The target is a DUF4177 domain-containing protein from Bequatrovirus.

Target sequence: MMTRYEYKLVSASLSLFRKGEEALNEYGKEGWRFVTVEAGKAVFEREITKDEVFLTYIENDFGRDNVIAVHRKQSDSENFMREKENTCKDEGFPYGFRIERHDVK

Starting minibinder: SNKVDKLLKEAKDVIDKILDENEDTDDFAGVPPKYIKELADLFEEVAKEDPDKVSDEEKRQYEKFKAKGPYSPDVLIYLMFRLIQLMN

Predicted complex (target, then binder):
Amino acid sequence: MMTRYEYKLVSASLSLFRKGEEALNEYGKEGWRFVTVEAGKAVFEREITKDEVFLTYIENDFGRDNVIAVHRKQSDSENFMREKENTCKDEGFPYGFRIERHDVK
Amino acid sequence: SNKVDKLLKEAKDVIDKILDENEDTDDFAGVPPKYIKELADLFEEVAKEDPDKVSDEEKRQYEKFKAKGPYSPDVLIYLMFRLIQLMN
């Protein structure tokens, strides 16, 4: 899976640096990293991340499913579920599993 | 290391002087070349002292700007951002 980035160009000025710690902290808190300068503009990049989580449920016969894991990446949740399914198969437990995607506000 | 920390403190002092001496302007072109040279020397010393702190790509970027004009505004802007980034 390819990591995606978004970019922000900021006209560089001495006043930007006078705001210094405060201004740079605001960029850093939002995930921006300085990359380079292009014709007097500072170029920042930030990784694009979806604000979502993946909940893995264990299923039972009475319809009351419990959450057993939370992951930020779909692949991690799928690997976790596969490991649980294999363990249940090896130990003879008849549990089912499913994954649900949820948006985080 | 203690040596990199000292180099970065020197860089902060130079940056503070640049900002203090140019309070009435936003323009980088008025910054004396001596300060740009000091920052450049400090950045190069940090890169030599701790190669893991400055990537090969960052070194290439720096050399590209330096080749266009070692005391140009773009070199100064680049150095200020990189040195501040290393301080944090």

All structures and binding effects here are computed predictions, presumably sensible but not measured.

## Step 1: Thr25 and Phe65

In the starting binder, the first parent sequence, the backbone of Thr25 hydrogen-bonds to target Arg18, and Phe65 rests against target Val37. How would methionine in place of Thr25, with tyrosine in place of Phe65, change engagement with the target?

It weakens predicted engagement, so the parent sequence stays. The complex cannot be modelled reliably, so contacts offer no explanation and neither substitution can be singled out.

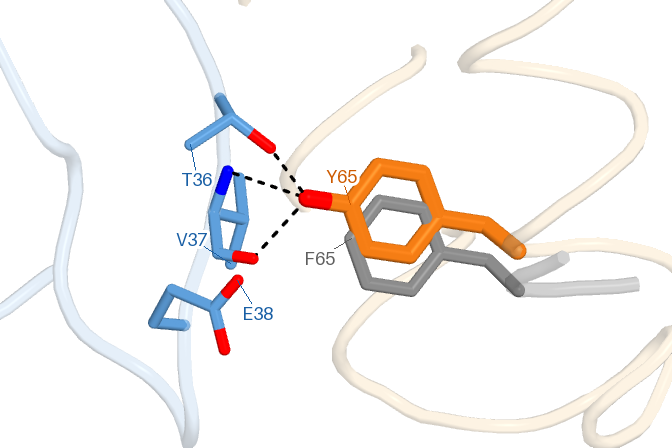
Tyrosine in place of Phe65 near target Thr36, Val37 and Glu38, with the old side chain gray, the new one orange and target residues blue. Only one of the repeated predictions is pictured each time, with dashes for its possible hydrogen bonds; only those that persist from model to model count as bonds in the text.

## Step 2: Phe28 and Phe81

The binder's Phe28 touches target Ala12, Ser13, Leu14 and Phe17, while its Phe81 sits among target Phe17, Leu24, Phe34, Ala42 and Phe44. How is binding affected by tyrosine in place of both?

Negatively, by prediction, and both are dropped. No dependable bound structure emerges. Burying a hydroxyl among nonpolar groups may be costly, but either position could be responsible.

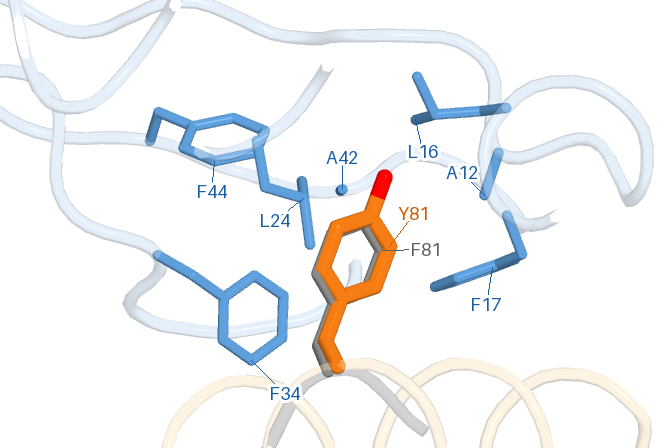
Tyrosine in place of Phe81, with target Phe17, Leu24, Phe34 and Phe44.

## Step 3: Phe81 and Ile84

On the binder's fourth helix, Phe81 meets that nonpolar cluster and Ile84 touches target Phe17 and Leu24. How does isoleucine in place of Phe81, with tyrosine in place of Ile84, change binding?

It boosts predicted binding, and both enter the parent sequence. Ile81 keeps target Phe17 and Phe34. Tyr84 lies against target Phe17, Gly20 and Leu24 and hydrogen-bonds to the Phe17 backbone, though the binder's hydrogen bonds to target Val35 are lost. Moving the aromatic bulk along the helix may improve the fit, but the credit belongs to the pair.

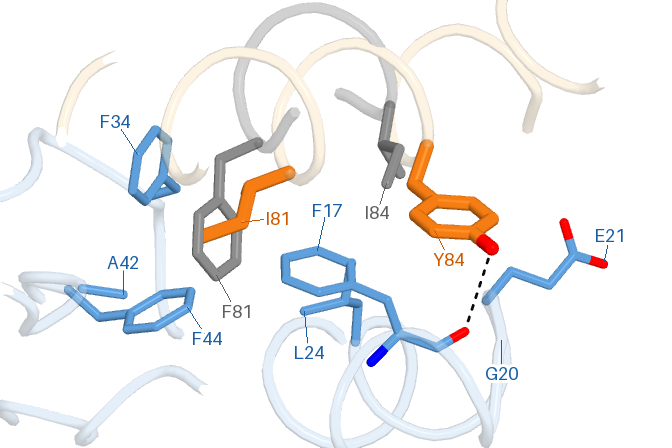
Isoleucine in place of Phe81 and tyrosine in place of Ile84, with target Phe17, Gly20, Leu24 and Phe34.

## Step 4: Phe65

Phe65, on the binder's third helix, leans on target Val37. Briefly, what does glutamate in its place do to binding?

It has no clear predicted effect, and Phe65 stays. Glu65 still touches target Val37 and hydrogen-bonds to Thr36, but sits near the target's negative Glu38. Repulsion may offset the gains, which include a salt bridge from binder Lys68 to that glutamate.

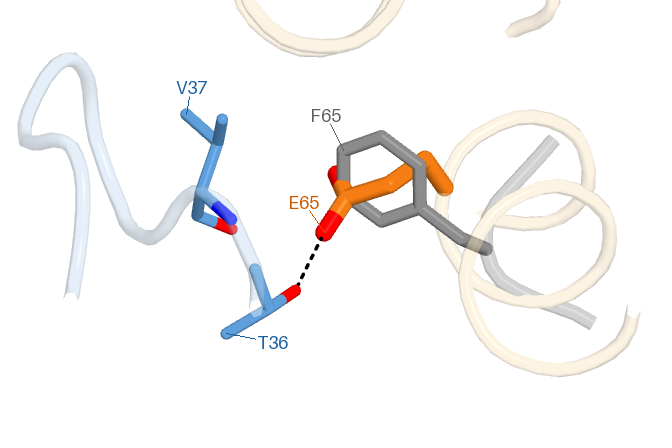
Glutamate in place of Phe65, with target Thr36 and Val37.

## Step 5: Glu23

The binder's loop residue Glu23 only grazes target Arg18. Is the variant with asparagine in its place going to bind worse?

No, it is expected to bind about equally, and Glu23 stays. Asn23 is just as peripheral, suggesting that the charge here contributes little.

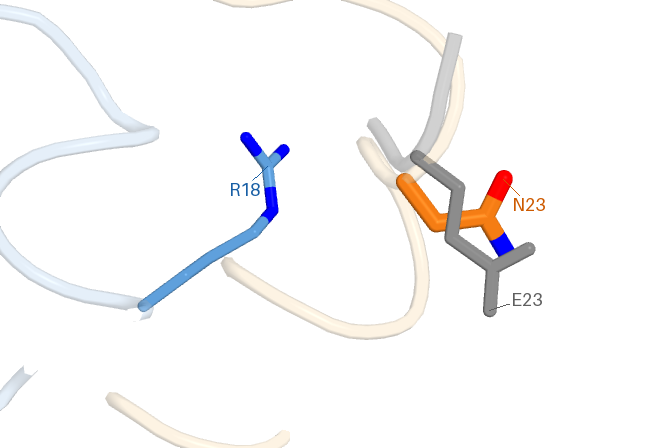
Asparagine in place of Glu23, with target Arg18.

## Step 6: Asn88

The binder's terminal Asn88 touches and hydrogen-bonds to target Glu21. Is aspartate in its place beneficial, detrimental or neutral?

Roughly neutral in the prediction, so it is not kept. Asp88 leaves target Glu21, perhaps repelled, and just brushes target Asn25. The lost bond seems to matter little.

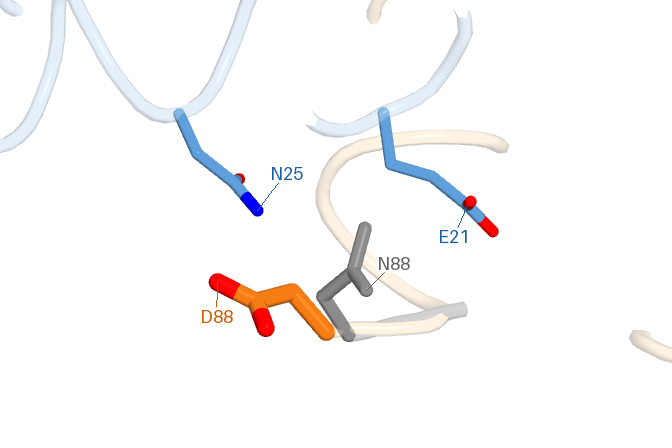
Aspartate in place of Asn88, with target Glu21 and Asn25.

## Step 7: Phe28

From a binder loop, Phe28 covers target Ala12, Ser13, Leu14 and Phe17. How would proline in its place change engagement?

It strengthens modelled engagement and joins the parent sequence. Pro28 touches only target Leu14, while target Ser13 gains a hydrogen bond from the backbone of binder Asp26 and contact with binder Ile77. Proline restricts backbone motion, so it may hold the loop in a favorable shape despite covering less surface.

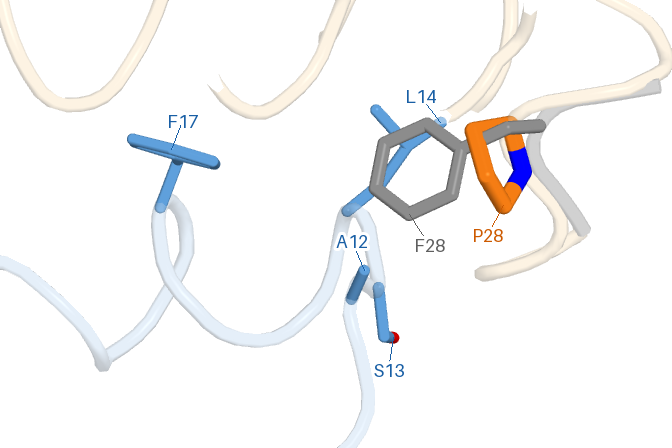
Proline in place of Phe28, with target Ala12, Ser13, Leu14 and Phe17.

## Step 8: Thr25

The binder's Thr25 hydrogen-bonds to target Arg18 through its backbone. How is binding affected by serine in its place?

It isn't, really, according to the prediction, and Thr25 stays. Ser25 makes the same bond, which presumably has no need of threonine's methyl group.

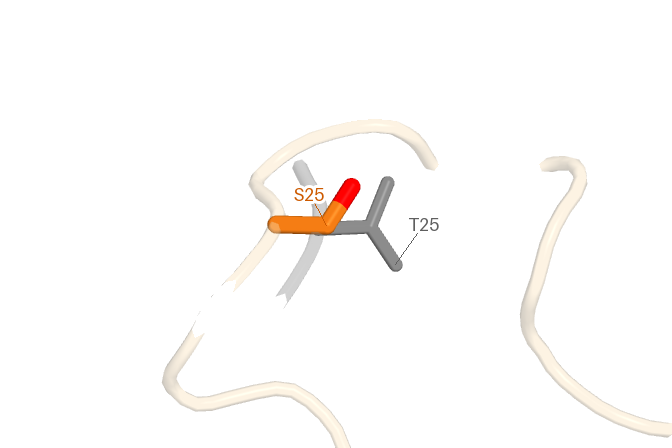
Serine in place of Thr25, with no target residue near enough to draw.

## Step 9: Asp74

Asp74, on the binder's fourth helix, touches target Val37 and hydrogen-bonds to the backbone of target Ala39 and Gly40. How does tryptophan in its place change binding?

It erodes predicted binding and is dropped. Trp74 lies against target Ala12, Val37 and Gly40, but those hydrogen bonds vanish. This target loop appears to prefer a small polar partner to added bulk.

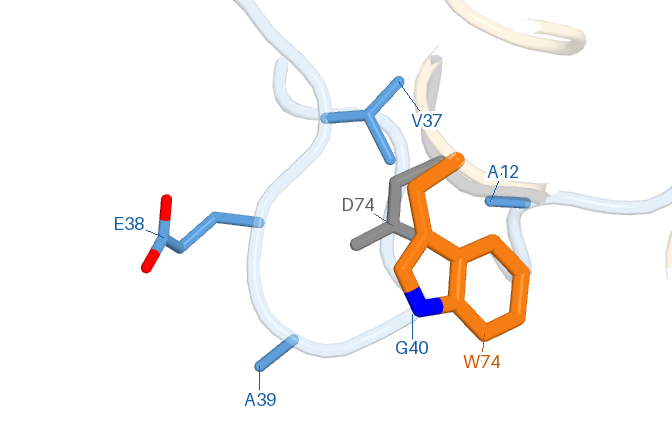
Tryptophan in place of Asp74, with target Ala12, Val37, Ala39 and Gly40.

## Step 10: Gln85

Further along that binder helix, Gln85 scarcely reaches target Phe34. What does leucine in its place do to binding?

It improves computed binding and is carried forward. Leu85 settles against Phe34, and binder Gln61 and Arg82 regain hydrogen bonds to the backbone of target Val35. A nonpolar side chain probably covers the aromatic ring better than an amide does.

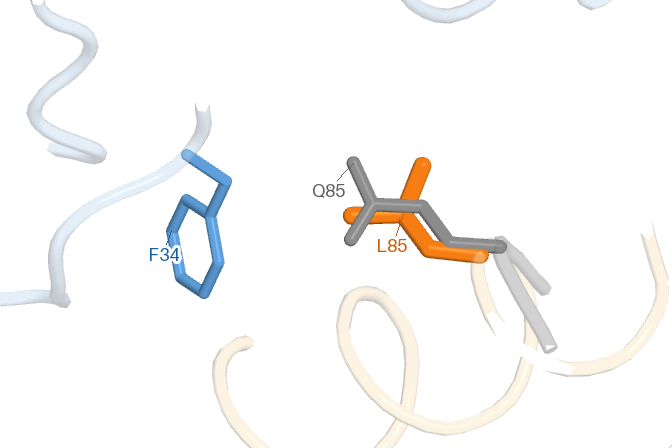
Leucine in place of Gln85, with target Phe34.

## Step 11: Ile81

The binder's Ile81 contacts target Phe17 and Phe34. Is the variant with the original phenylalanine in its place going to bind worse?

Yes, it is predicted to bind worse, so Ile81 stays. Phe81 also reaches target Leu16, Leu24 and Phe44, but binder Tyr84 no longer stacks against target Phe17. The larger ring may disturb its neighbor's fit, which would explain why touching more of the target does not help.

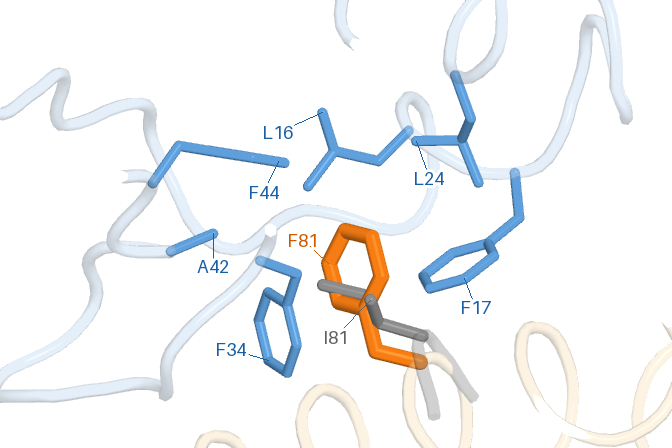
Phenylalanine in place of Ile81, with target Leu16, Phe17, Leu24, Phe34 and Phe44.

## Step 12: Glu23

The binder's Glu23 remains at the fringe of target Arg18. Which word fits glutamine in its place: beneficial, detrimental or neutral?

Neutral, as computed, leaving the parent sequence unchanged. Gln23 hardly meets the arginine either, again suggesting that this charge is dispensable.

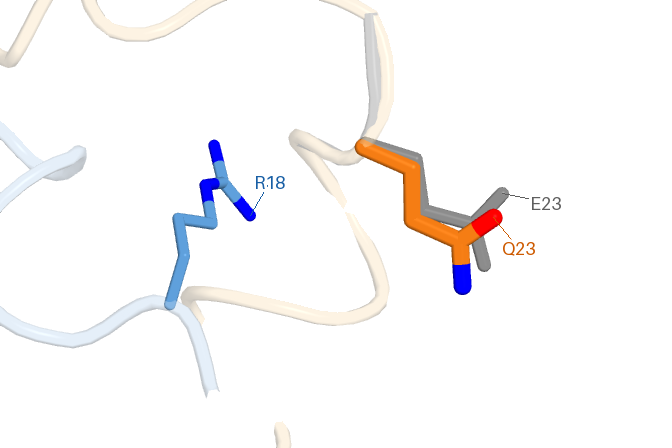
Glutamine in place of Glu23, with target Arg18.

## Step 13: Leu19

Leu19, on the binder's first helix, touches target Leu14 and Phe17, and its backbone hydrogen-bonds to target Arg18. How would methionine in its place change engagement?

It strengthens predicted engagement and enters the parent sequence. Met19 keeps the nonpolar contacts and lies against Arg18 instead of hydrogen-bonding to it. Its longer, flexible side chain may follow this surface more closely.

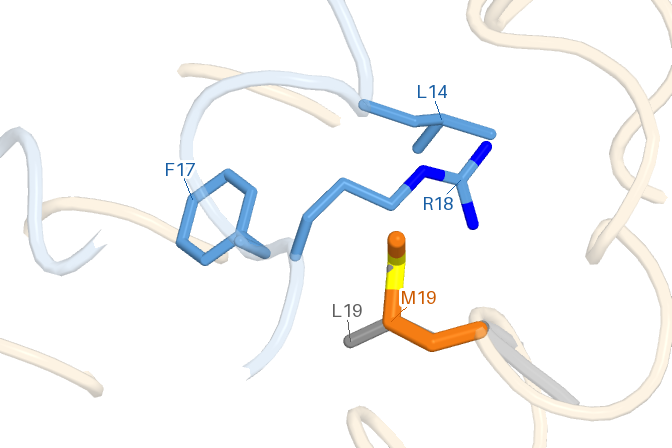
Methionine in place of Leu19, with target Leu14, Phe17 and Arg18.

## Step 14: Met80

Met80, on the binder's fourth helix, spans target Leu14 and Phe17. How is binding affected by isoleucine in its place?

Hardly at all in the prediction, and Met80 stays. Ile80 keeps only Phe17, but binder Ile77 now touches that ring too, which may compensate.

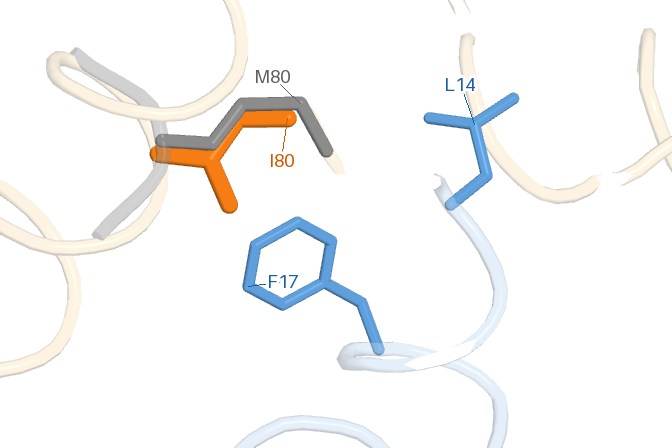
Isoleucine in place of Met80, with target Leu14 and Phe17.

## Step 15: Met80

The binder's Met80 thus still lies against target Leu14 and Phe17. How does glutamate in its place change binding?

It erodes predicted binding severely and is dropped. Glu80 touches Phe17, while binder Ile81 loses target Phe17 and Leu24. Isoleucine gives up Leu14 without clear harm, so the likelier cause is a charge pressed into a nonpolar patch.

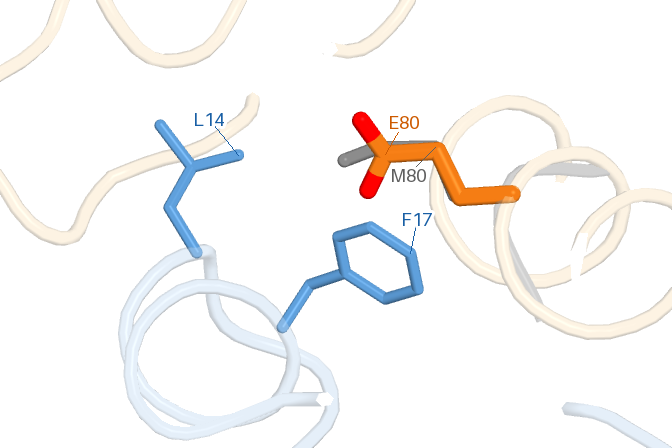
Glutamate in place of Met80, with target Leu14 and Phe17.

## Step 16: Val31

The binder's loop residue Val31 makes only glancing contact with target Leu14. Briefly, what does asparagine in its place do to binding?

It has essentially no predicted effect and is not kept. Asn31 also just skims Leu14, probably too lightly for its polarity to matter.

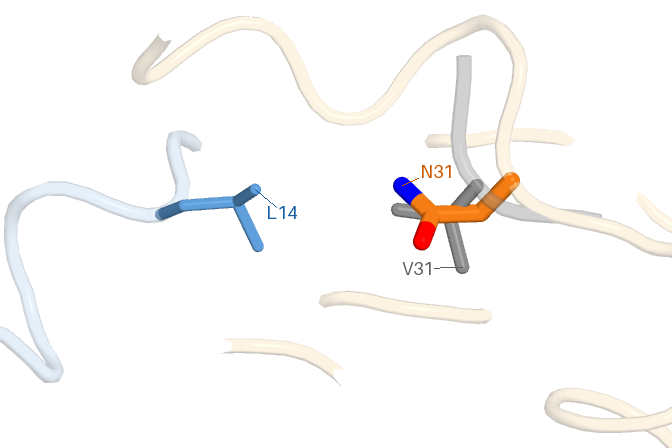
Asparagine in place of Val31, with target Leu14.

## Step 17: Gln61 and Ile77

The binder's Gln61 hydrogen-bonds to the backbone of target Val35, and its Ile77 touches target Ala12 and Ser13. Will the variant with tyrosine in place of Gln61 and lysine in place of Ile77 bind worse?

Yes, far worse by prediction, and neither is kept. Tyr61 trades the hydrogen bond for contact with target Val35 and Thr36. Lys77 sits among target Ala12, Val37 and Gly40, hydrogen-bonding to the Ala12 backbone. Binder Ile81 and Tyr84 lose some nonpolar contact. Partly burying lysine's charge is a plausible cost, though neither substitution is tested alone.

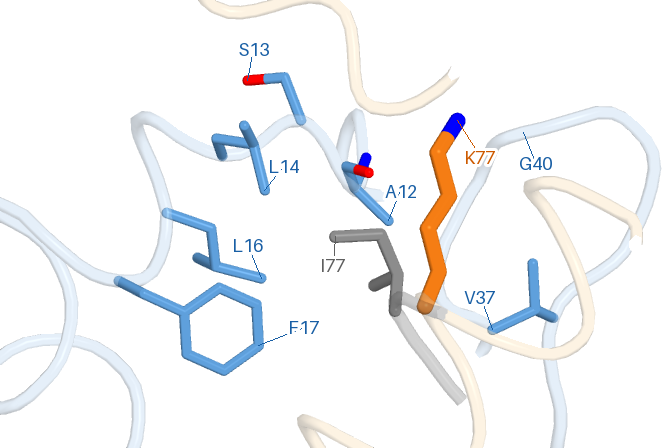
Lysine in place of Ile77, with target Ala12, Ser13, Val37 and Gly40.

## Step 18: Met80 and Arg82

The binder's Met80 touches target Leu14 and Phe17, while its Arg82 rests on target Phe34 and hydrogen-bonds to the Val35 backbone. Is isoleucine in place of both beneficial, detrimental or neutral?

About neutral, as modelled, so the parent sequence stands. Ile80 keeps Phe17 and Ile82 keeps Phe34. The bonds to target Val35 disappear, with binder Gln61 switching to target Thr36. Keeping the two rings covered may matter more than those particular bonds.

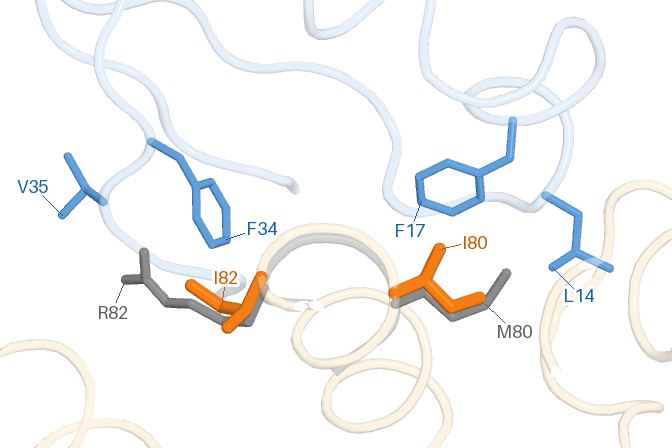
Isoleucine in place of Met80 and Arg82, with target Leu14, Phe17, Phe34 and Val35.

## What the target wants

The best design carries Met19, Pro28, Ile81, Tyr84 and Leu85, and is predicted to bind far better than the starting binder.

Final sequence: SNKVDKLLKEAKDVIDKIMDENEDTDDPAGVPPKYIKELADLFEEVAKEDPDKVSDEEKRQYEKFKAKGPYSPDVLIYLMIRLYLLMN

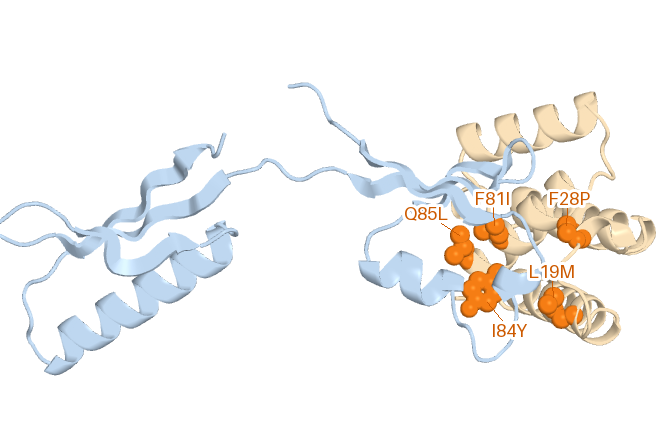
The whole final complex, with the target pale blue, the binder pale orange and side chains that differ from the start as orange spheres.

The predictions favor nonpolar cover for target Leu14, Phe17, Leu24 and Phe34. The binder supplies it with flexible methionine at 19, methionine or isoleucine at 80, and leucine at 85. Compact isoleucine at 81 works alongside tyrosine at 84, which hydrogen-bonds to target Asn25 in the final model. Binder Ile77 and Tyr78 extend this surface toward target Ala12 and Val37.

Around that core, the predictions favor proline at binder position 28, in a loop where Asp26 pairs with the backbone of target Leu14 and forms a salt bridge with target Arg18. They also favor small, polar Asp74 against the backbone of target Ala39 and Gly40. Binder positions 23, 31 and 88 tolerate the substitutions tried.

The predictions argue against a negative charge at binder position 80, tryptophan at 74 and phenylalanine at 81 beside Tyr84. Lysine at 77 and tyrosine at 28, 61, 65 or 81 are also suspect, as is methionine at 25, though less certainly, because each appears only in a pair.